Scientist: How does a binder grip a surface where hydrophobic side chains lie among charged ones? It has to cover the greasy parts without stranding a charge away from water. That is the problem at this site on an N-terminal domain-containing protein from Bacteroidota.

The target sequence is: MKKYDPERHRQRLSDLMAQSNKVAQLVKEGTFNTINEALIECIYKADGHNEFYSFNEWKKRGARVKKGSEAFCLWGQPIPRTVKRENGEEDEKDFFPMAYVFSNLQVVTEDTK

The starting nanobody, numbered sequentially along its chain, is: QVQLVESGGGLVQAGGSLRLSCAASGYTSSIYQMGWYRQAPGKERELVAGINTFIDRTYYADSVKGRFTISRDNAKNTVYLQMNSLKPEDTAVYYCAAKVVSRVGKLYWGQGTQVTVSS

Structure prediction before any mutation:
């Protein structure tokens, strides 16, 4: 189990931004509604990884994330922020933190068979 | 629409090699994943190898790791599967598959090419 590592966090954010840029035009064109949808479909869905949910959402679905699983990164809920323009006017801009999801291959269902 | 045509299948002795090709045509700029699946008689079609075209990431079924290599020629919209150290259990029809952004969630399939590995 890895402790929080600020450099690892910055690297993951950098990777998320680079991957988002590769799919950004598809969202702009309307092929996908959001960057997260495009990331999942175009980049993360591979090799049997087909469903992606947060830790808590898997728990609600009767599954738990395996210890040591490395999450996939998405953009989290927007956080509105006020920023100033060069002319002194104020804008409201949304900032997106990272969010973490795990695939169907990283969980164990708690159903008995 | 995208069309996929496989070639390179055939009969080979165990321990031998084959190279499969899959040429894509049509609206190929929409392809974001390509790969190879195989189906032996009486078995389900299974993934063999794939490549993500956005990030050039490859992936392989455990049964073929170290023996098979997927690669892509972007200039020709062609994906290759180099199959080395072939075993009789590799005998199957091999299908090229692609995912395209114009039909999210849909896999496009080629017609398949037979690979037969004799002992």
């Amino acid at each position: 189990m890895k402790k929080y590592d600020p450099e690892r966090h910055r690297q993951r954010l950098s990777d998320l931004m680079a991957q988002s840029n590769k799919v950004a035009q598809l969202v702009k064109e309307g092929t996908f509604n959001t960057i997260n949808e495009a990331l999942i479909e175009c980049i993360y869905k591979a090799d049997g990884h087909n469903e992606f949910y947060s830790f808590n959402e898997w728990k609600k679905r009767g599954a738990r994330v395996k210890k040591g699983s490395e999450a996939f990164c998405l953009w989290g809920q927007p956080i509105p922020r006020t920023v100033k323009r060069e002319n002194g006017e104020e804008d409201e801009k949304d900032f997106f933190p990272m969010a973490y999801v795990f695939s169907n291959l990283q969980v164990v269902t708690e159903d008995t068979k | 629409q995208v069309q996929l045509v496989e070639s390179g299948g055939g009969l080979v002795q165990a321990g031998g090699s084959l190279r499969l090709s899959c040429a894509a045509s049509g609206y190929t700029s929409s392809i974001y994943q390509m790969g190879w699946y195989r189906q032996a008689p009486g078995k389900e079609r299974e993934l063999v190898a794939g490549i993500n075209t956005f990030i050039d990431r490859t992936y392989y079924a455990d049964s073929v790791k170290g023996r098979f290599t997927i690669s892509r020629d972007n200039a020709k919209n062609t994906v290759y599967l180099q199959m080395n150290s072939l075993k009789p259990e590799d005998t199957a029809v091999y299908y090229c598959a692609a995912k395209v952004v114009s039909r999210v969630g849909k896999l496009y399939w080629g017609q398949g090419t037979q690979v037969t590995v004799s002992s």

Colleague: Every structure and binding outcome here comes from computational prediction, with nothing measured. The nanobody's three binding loops, CDR1 to CDR3, meet helices and loops of the target. Each mutant carries substitutions in the template, meaning the best binder so far.

Scientist: Take Tyr32 to Leu with Ile55 to Leu. In CDR1, Tyr32 hydrogen-bonds to target Glu41 and rests against it and Cys42; in CDR2, Ile55 meets target Lys22. Does this mutant bind more tightly than the template?

Colleague: No, predicted binding is far weaker. No reliable placement emerges, so new contacts are unknown, though leucine cannot supply tyrosine's hydrogen bond.

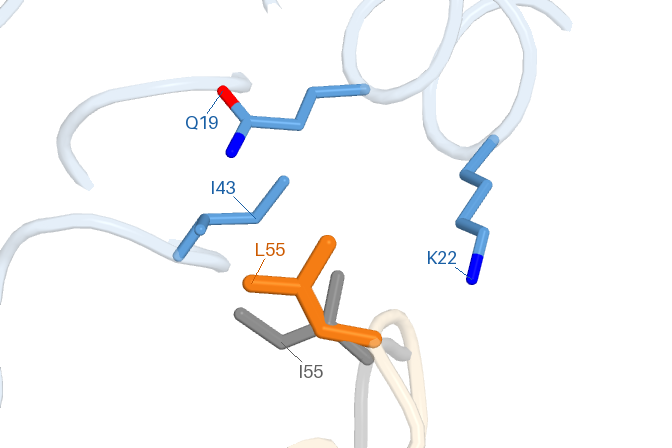
Ile55 to Leu, with the old side chain gray, the new one orange, and target Gln19, Lys22 and Ile43 blue. Only one of the repeated predictions is pictured each time, with dashes for its possible hydrogen bonds; the discussion ignores those that don't recur across predictions.

Scientist: Would Tyr32 to Trp with Tyr59 to Lys mature affinity? Tyr59, in CDR2, lies against target Ala46 and Asp47.

Colleague: No, it sharply erodes predicted affinity, and the docking is uncertain. Lysine might seem suited to target Asp47, but a nearby opposite charge guarantees no salt bridge.

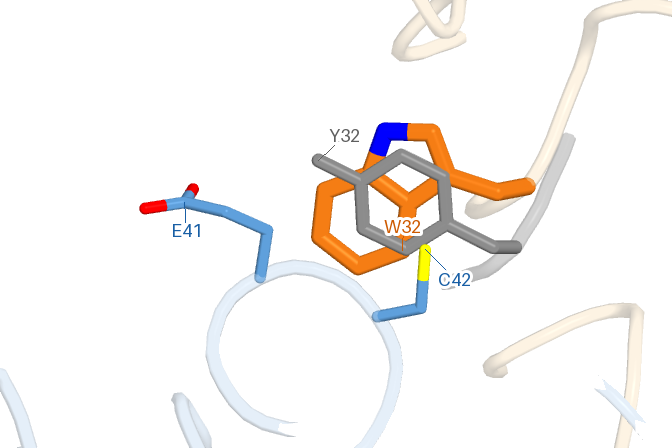
Tyr32 to Trp beside target Glu41 and Cys42.

Scientist: Does Phe54 to Leu with Gly105 to Met push affinity up or down? CDR2's Phe54 covers target Lys22, Leu26 and Cys42; CDR3's Gly105 grazes target Glu41.

Colleague: Down, in the prediction, with no dependable geometry. Methionine may crowd a space that glycine fits, but neither substitution is isolated.

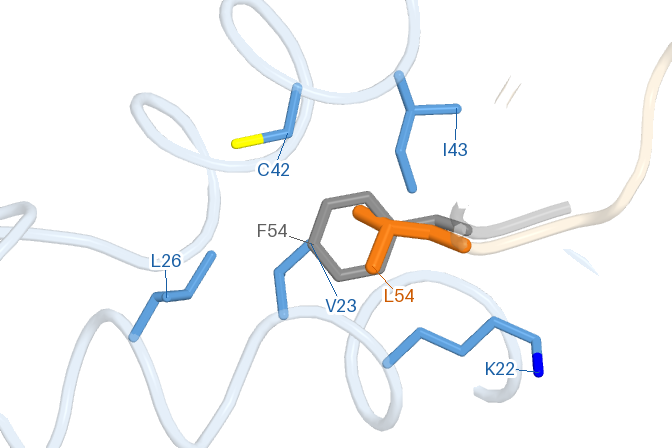
Phe54 to Leu near target Lys22, Leu26 and Cys42.

Scientist: In CDR3, Lys99 brushes target Glu41 and Lys45, and Val101 contacts target Leu26. Does Lys99 to Gln with Val101 to Ile weaken or strengthen binding?

Colleague: It weakens modelled binding, leaving the contacts unresolved. Losing a positive charge near target Glu41 could matter, as could isoleucine's extra bulk.

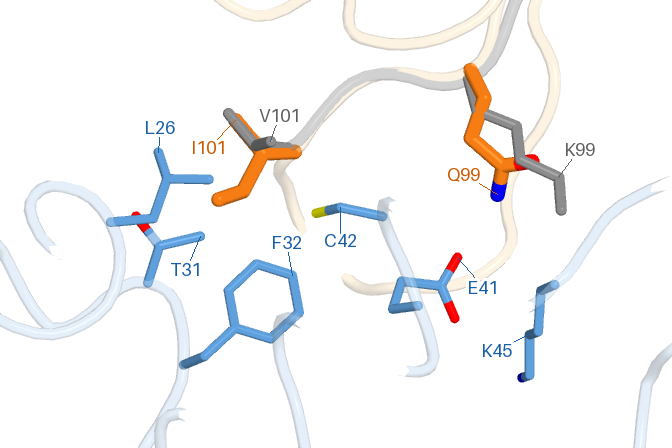
Lys99 to Gln and Val101 to Ile, overlaid on the template's pose, near target Leu26, Glu41 and Lys45.

Scientist: Can Phe54 to Asp with Tyr59 to Trp, replacing the rings against target Leu26 and Ala46, out-bind the template?

Colleague: No, it is predicted to fall far short. Its placement is unclear, but putting a carboxylate against a hydrophobic patch is probably costly.

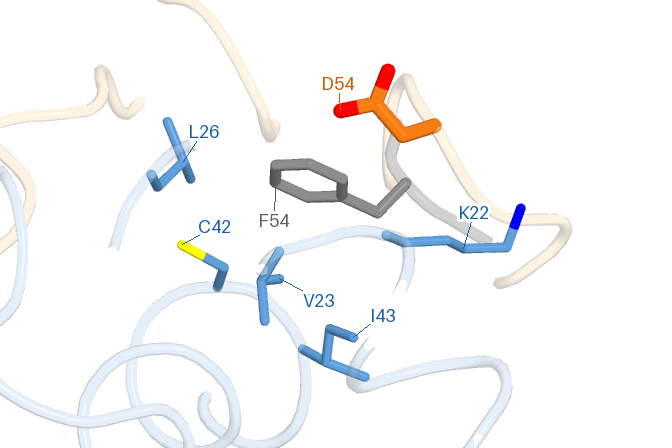
Phe54 to Asp, overlaid on the template's pose, near target Lys22, Leu26 and Cys42.

Scientist: CDR2's Arg57 lightly contacts target Gln19 and Ile43. Does Arg57 to Phe with Phe54 to Ile bind more tightly?

Colleague: No, computed binding is weaker. Both new residues are hydrophobic, but there is no trustworthy structure to explain the loss.

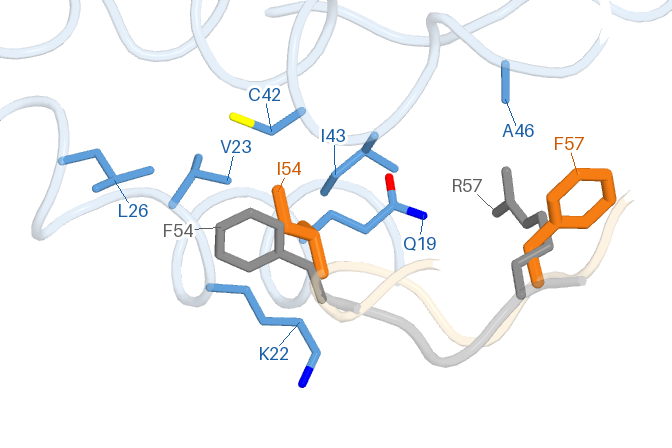
Phe54 to Ile and Arg57 to Phe, overlaid on the template's pose, near target Gln19, Leu26 and Ile43.

Scientist: Would Arg57 to Asp with Tyr59 to Asn, by target Ile43 and Asp47 respectively, count as affinity-maturing?

Colleague: No, expected affinity erodes badly. The arrangement is uncertain; asparagine offers less packing surface, and aspartate might repel the target's acidic residues.

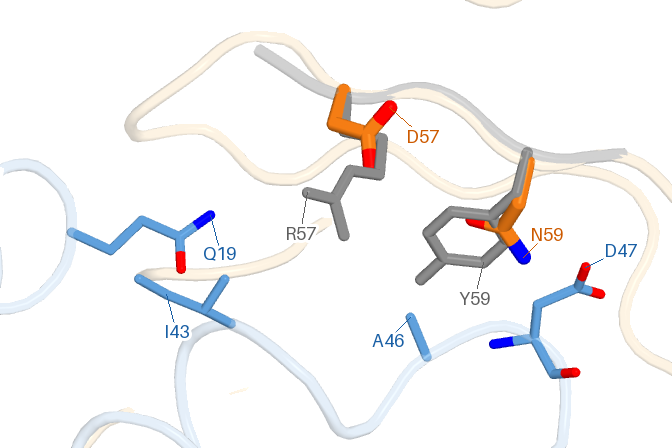
Arg57 to Asp and Tyr59 to Asn, overlaid on the template's pose, near target Gln19, Ile43 and Asp47.

Scientist: CDR1's Gln33 hydrogen-bonds to the backbone of target Lys45, while CDR3's Val104 sits against target Phe32 and Glu41. Which way does Gln33 to Tyr with Val104 to His move affinity?

Colleague: Far down, by prediction, without a settled binding mode. Either ring may be too bulky for its position.

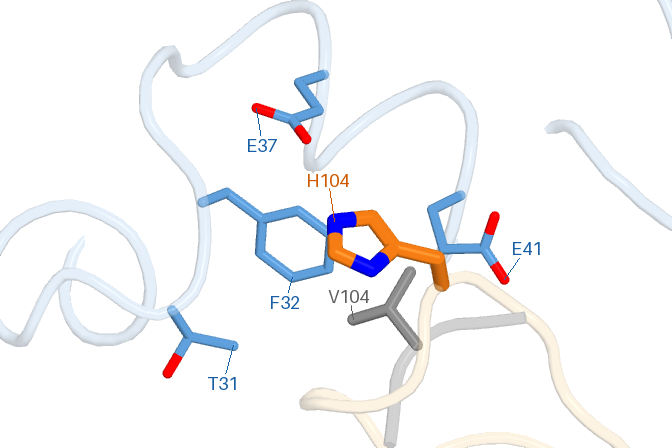
Val104 to His, overlaid on the template's pose, near target Phe32 and Glu41.

Scientist: CDR2's Asn52 hydrogen-bonds to the backbone of target Cys42. Does Asn52 to Gly with Val101 to Pro weaken or strengthen binding?

Colleague: It weakens predicted binding. The new contacts are unreliable, but glycine loosens a backbone and proline constrains it, so either loop could change shape.

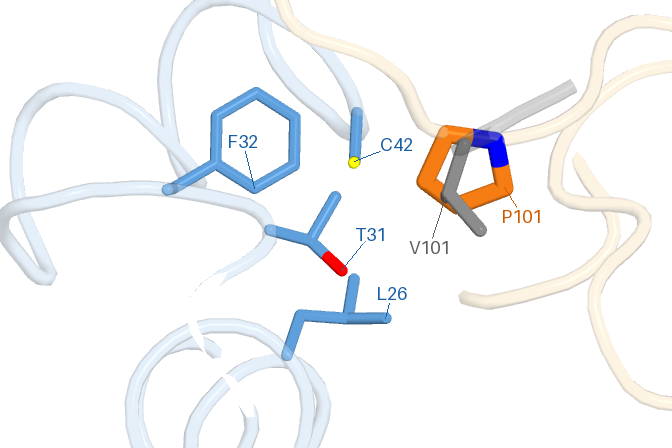
Val101 to Pro near target Leu26, Thr31 and Phe32.

Scientist: Can Tyr32 to Gln with Phe54 to Tyr beat the template? Both old rings touch target Cys42.

Colleague: No, it falls short in the modelling, with its position in doubt. The added hydroxyl may sit poorly on the target's hydrophobic patch.

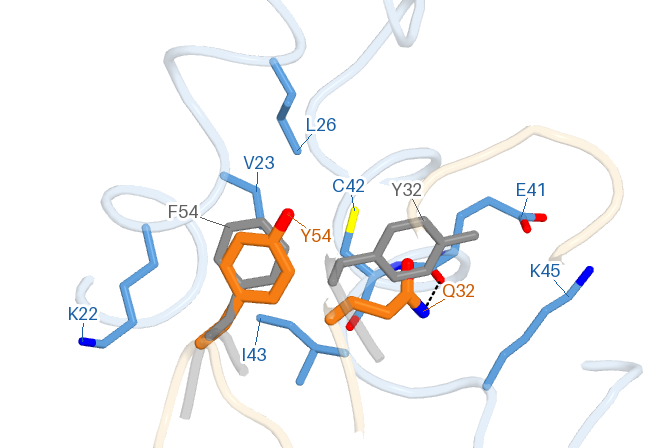
Tyr32 to Gln and Phe54 to Tyr near target Leu26, Glu41 and Cys42.

Scientist: Does Tyr32 to Val with Ile55 to Tyr, changing the partners of target Glu41 and Lys22, give tighter binding?

Colleague: No, it is computed to be much weaker, and no convincing complex forms. A large ring replacing Ile55 might crowd the target helix.

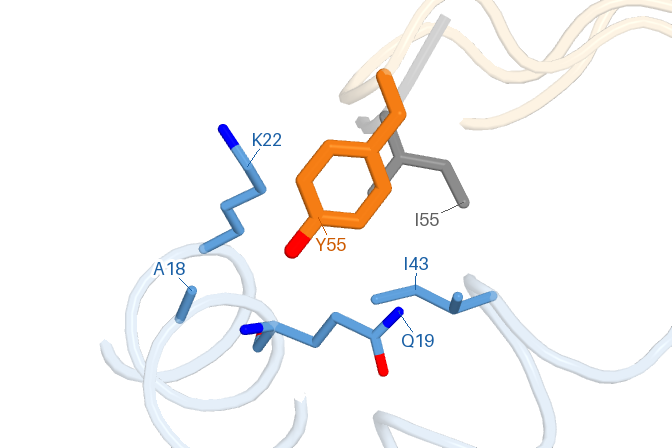
Ile55 to Tyr, overlaid on the template's pose, near target Gln19, Lys22 and Ile43.

Scientist: Would Gln33 to Asn with Tyr59 to Ile mature affinity? Both old residues hold the target loop from Lys45 to Asp47.

Colleague: No, predicted affinity drops steeply. The geometry is unresolved, but the shorter amide may fail to reach the target backbone.

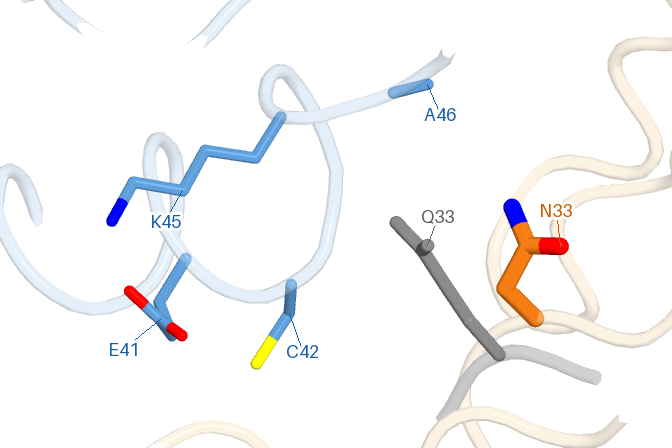
Gln33 to Asn near target Cys42, Lys45 and Ala46.

Scientist: What is your view of Tyr59 to Gly with Lys99 to Glu, beside target Asp47 and Glu41: affinity up or down?

Colleague: Down, as modelled, with no firm placement. Plausibly glycine gives up the ring's packing, while glutamate faces a like charge.

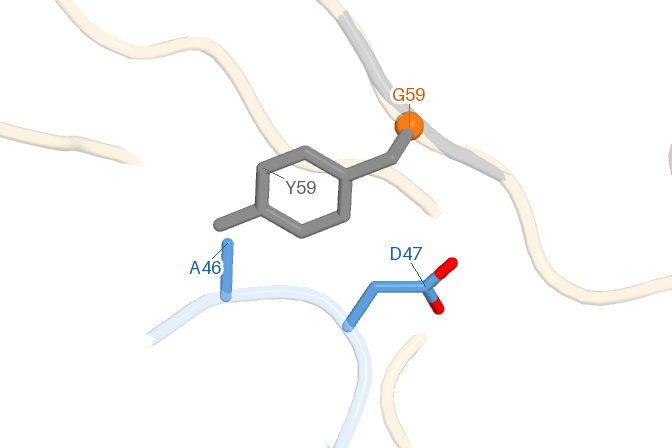
Tyr59 to Gly, overlaid on the template's pose, beside target Ala46 and Asp47.

Scientist: Does Phe54 to Pro with Val104 to Leu, at the contacts with target Leu26 and Phe32, weaken or strengthen binding?

Colleague: It greatly weakens expected binding, and the contacts cannot be read reliably. Proline may distort CDR2, though leucine could contribute too.

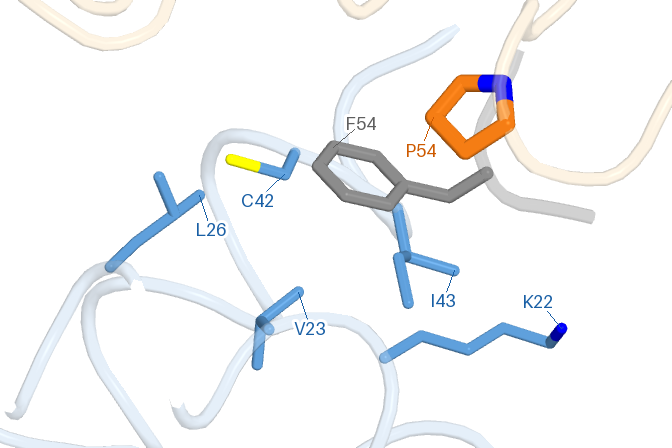
Phe54 to Pro, overlaid on the template's pose, near target Lys22, Leu26 and Cys42.

Scientist: Can Tyr32 to Thr with Phe54 to Leu, replacing both rings around target Cys42, out-bind the template?

Colleague: Yes, it is predicted to, and it becomes the template. Thr32 rests on target Cys42 without the Glu41 hydrogen bond, and Leu54 only skims its patch. CDR3 changes its grip: Lys99 and Arg103 hydrogen-bond to the backbones of target Glu41 and Thr31, respectively, and Val101 gains target Phe32, while Val104 loses its contacts. Those gains may outweigh the losses. Leu54 also appears in an earlier losing mutant, so its partner substitution seems to matter.

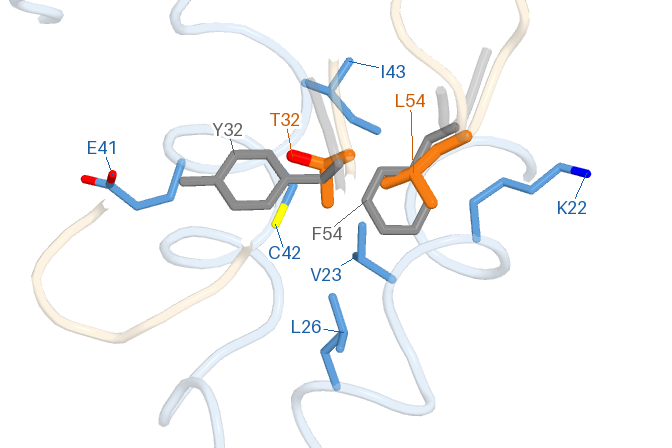
Tyr32 to Thr and Phe54 to Leu near target Lys22, Glu41 and Cys42.

Scientist: Now Leu54 skims target Lys22, Val23, Cys42 and Ile43, and Val101 meets target Leu26 and Phe32. Does Leu54 to Arg with Val101 to Phe bind more tightly?

Colleague: No, predicted binding is far weaker, with uncertain docking. Arginine may be repelled by target Lys22, and phenylalanine may not fit.

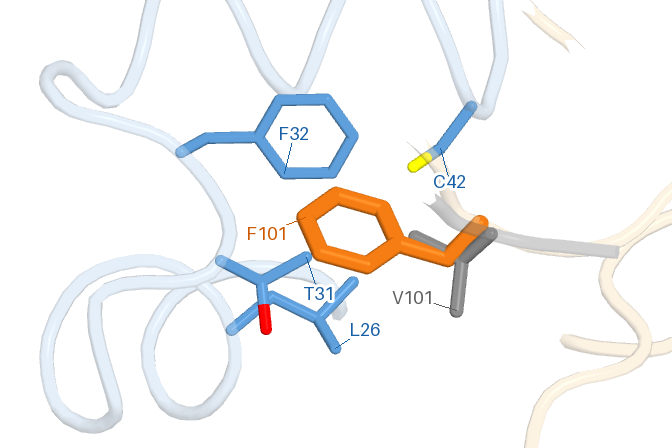
Val101 to Phe, overlaid on the template's pose, near target Leu26 and Phe32.

Scientist: Would Arg57 to Gly with Tyr59 to Asn mature affinity? Arg57 still brushes target Gln19 and Ile43; Tyr59 covers target Ala46 and Asp47.

Colleague: No, computed affinity erodes severely, leaving no credible arrangement. Every mutant replacing Tyr59 loses, suggesting its ring matters, although it never changes alone.

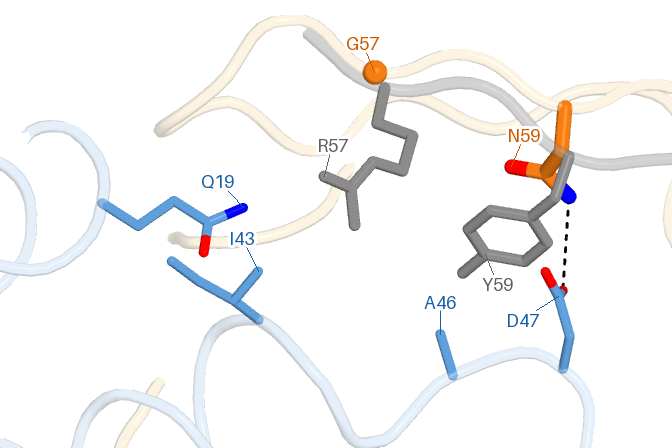
Arg57 to Gly and Tyr59 to Asn near target Gln19, Ala46 and Asp47.

Scientist: Does Gln33 to Trp with Ser102 to Leu push affinity up or down? Gln33 still bonds to target Lys45, and CDR3's Ser102 grazes target Phe32.

Colleague: Far down, in the prediction. The contacts are undetermined, but tryptophan probably cannot reproduce glutamine's bond to the backbone.

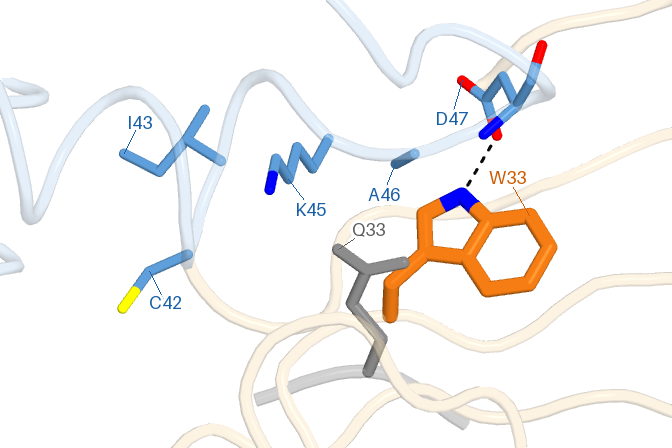
Gln33 to Trp near target Cys42, Lys45 and Asp47.

Scientist: Thr32 touches target Cys42, and Asn52 hydrogen-bonds to that residue's backbone. Does Thr32 to Tyr with Asn52 to Ile weaken or strengthen binding?

Colleague: It greatly strengthens predicted binding, and both substitutions are kept. Tyr32 regains its hydrogen bond and packing with target Glu41, and Ile52 nestles against target Ile43 and Ala46. Gln33 now bonds to the backbone of target Cys42. Val104 recovers its contacts, while the CDR3 contacts gained earlier disappear. The likely benefit is added hydrophobic packing with the target backbone still satisfied, though neither substitution earns sole credit.

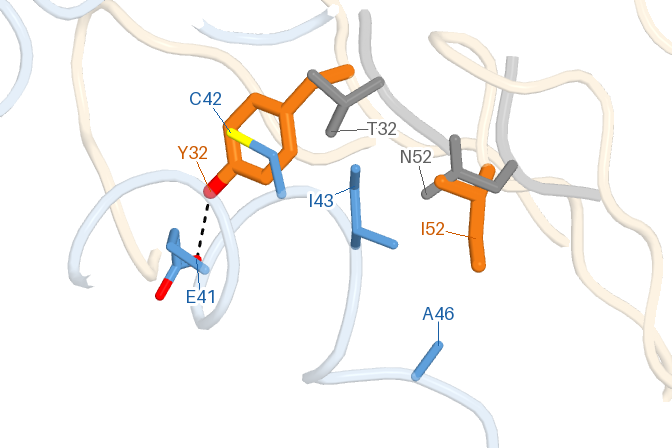
Thr32 to Tyr and Asn52 to Ile near target Glu41, Cys42, Ile43 and Ala46.

Scientist: Which design is best overall?

Colleague: That one, with a confidently modelled interface and far better predicted binding than the start. Its net substitutions are Asn52 to Ile and Phe54 to Leu.

Its sequence is: QVQLVESGGGLVQAGGSLRLSCAASGYTSSIYQMGWYRQAPGKERELVAGIITLIDRTYYADSVKGRFTISRDNAKNTVYLQMNSLKPEDTAVYYCAAKVVSRVGKLYWGQGTQVTVSS

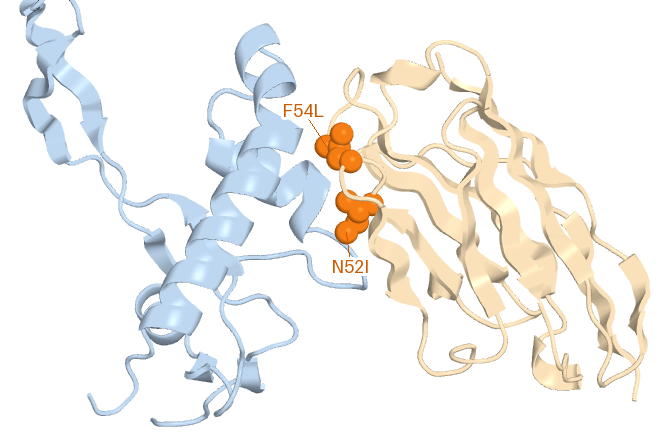
The final complex, target pale blue and binder pale orange, with binder Ile52 and Leu54 as orange spheres.

Scientist: So what does this target want from a binder?

Colleague: The predictions favor aliphatic side chains in CDR2, where Ile52, Leu54 and Ile55 together cover target Lys22, Cys42, Ile43 and Ala46. Hydrogen bonds border that patch: binder Tyr32 and the Gly105 backbone reach target Glu41, while binder Gln33 and Lys99 engage the target backbone. Binder Tyr59 and framework Leu47 lie against target Asp47, and compact valines at binder positions 101 and 104 cover target Leu26 and Phe32.

Since substitutions always come in pairs, the warnings are inferences. In the binder, the predictions disfavor charge or proline at 54, shortening or enlarging Gln33, replacing Tyr59, and adding bulk at 101, 104 or 105.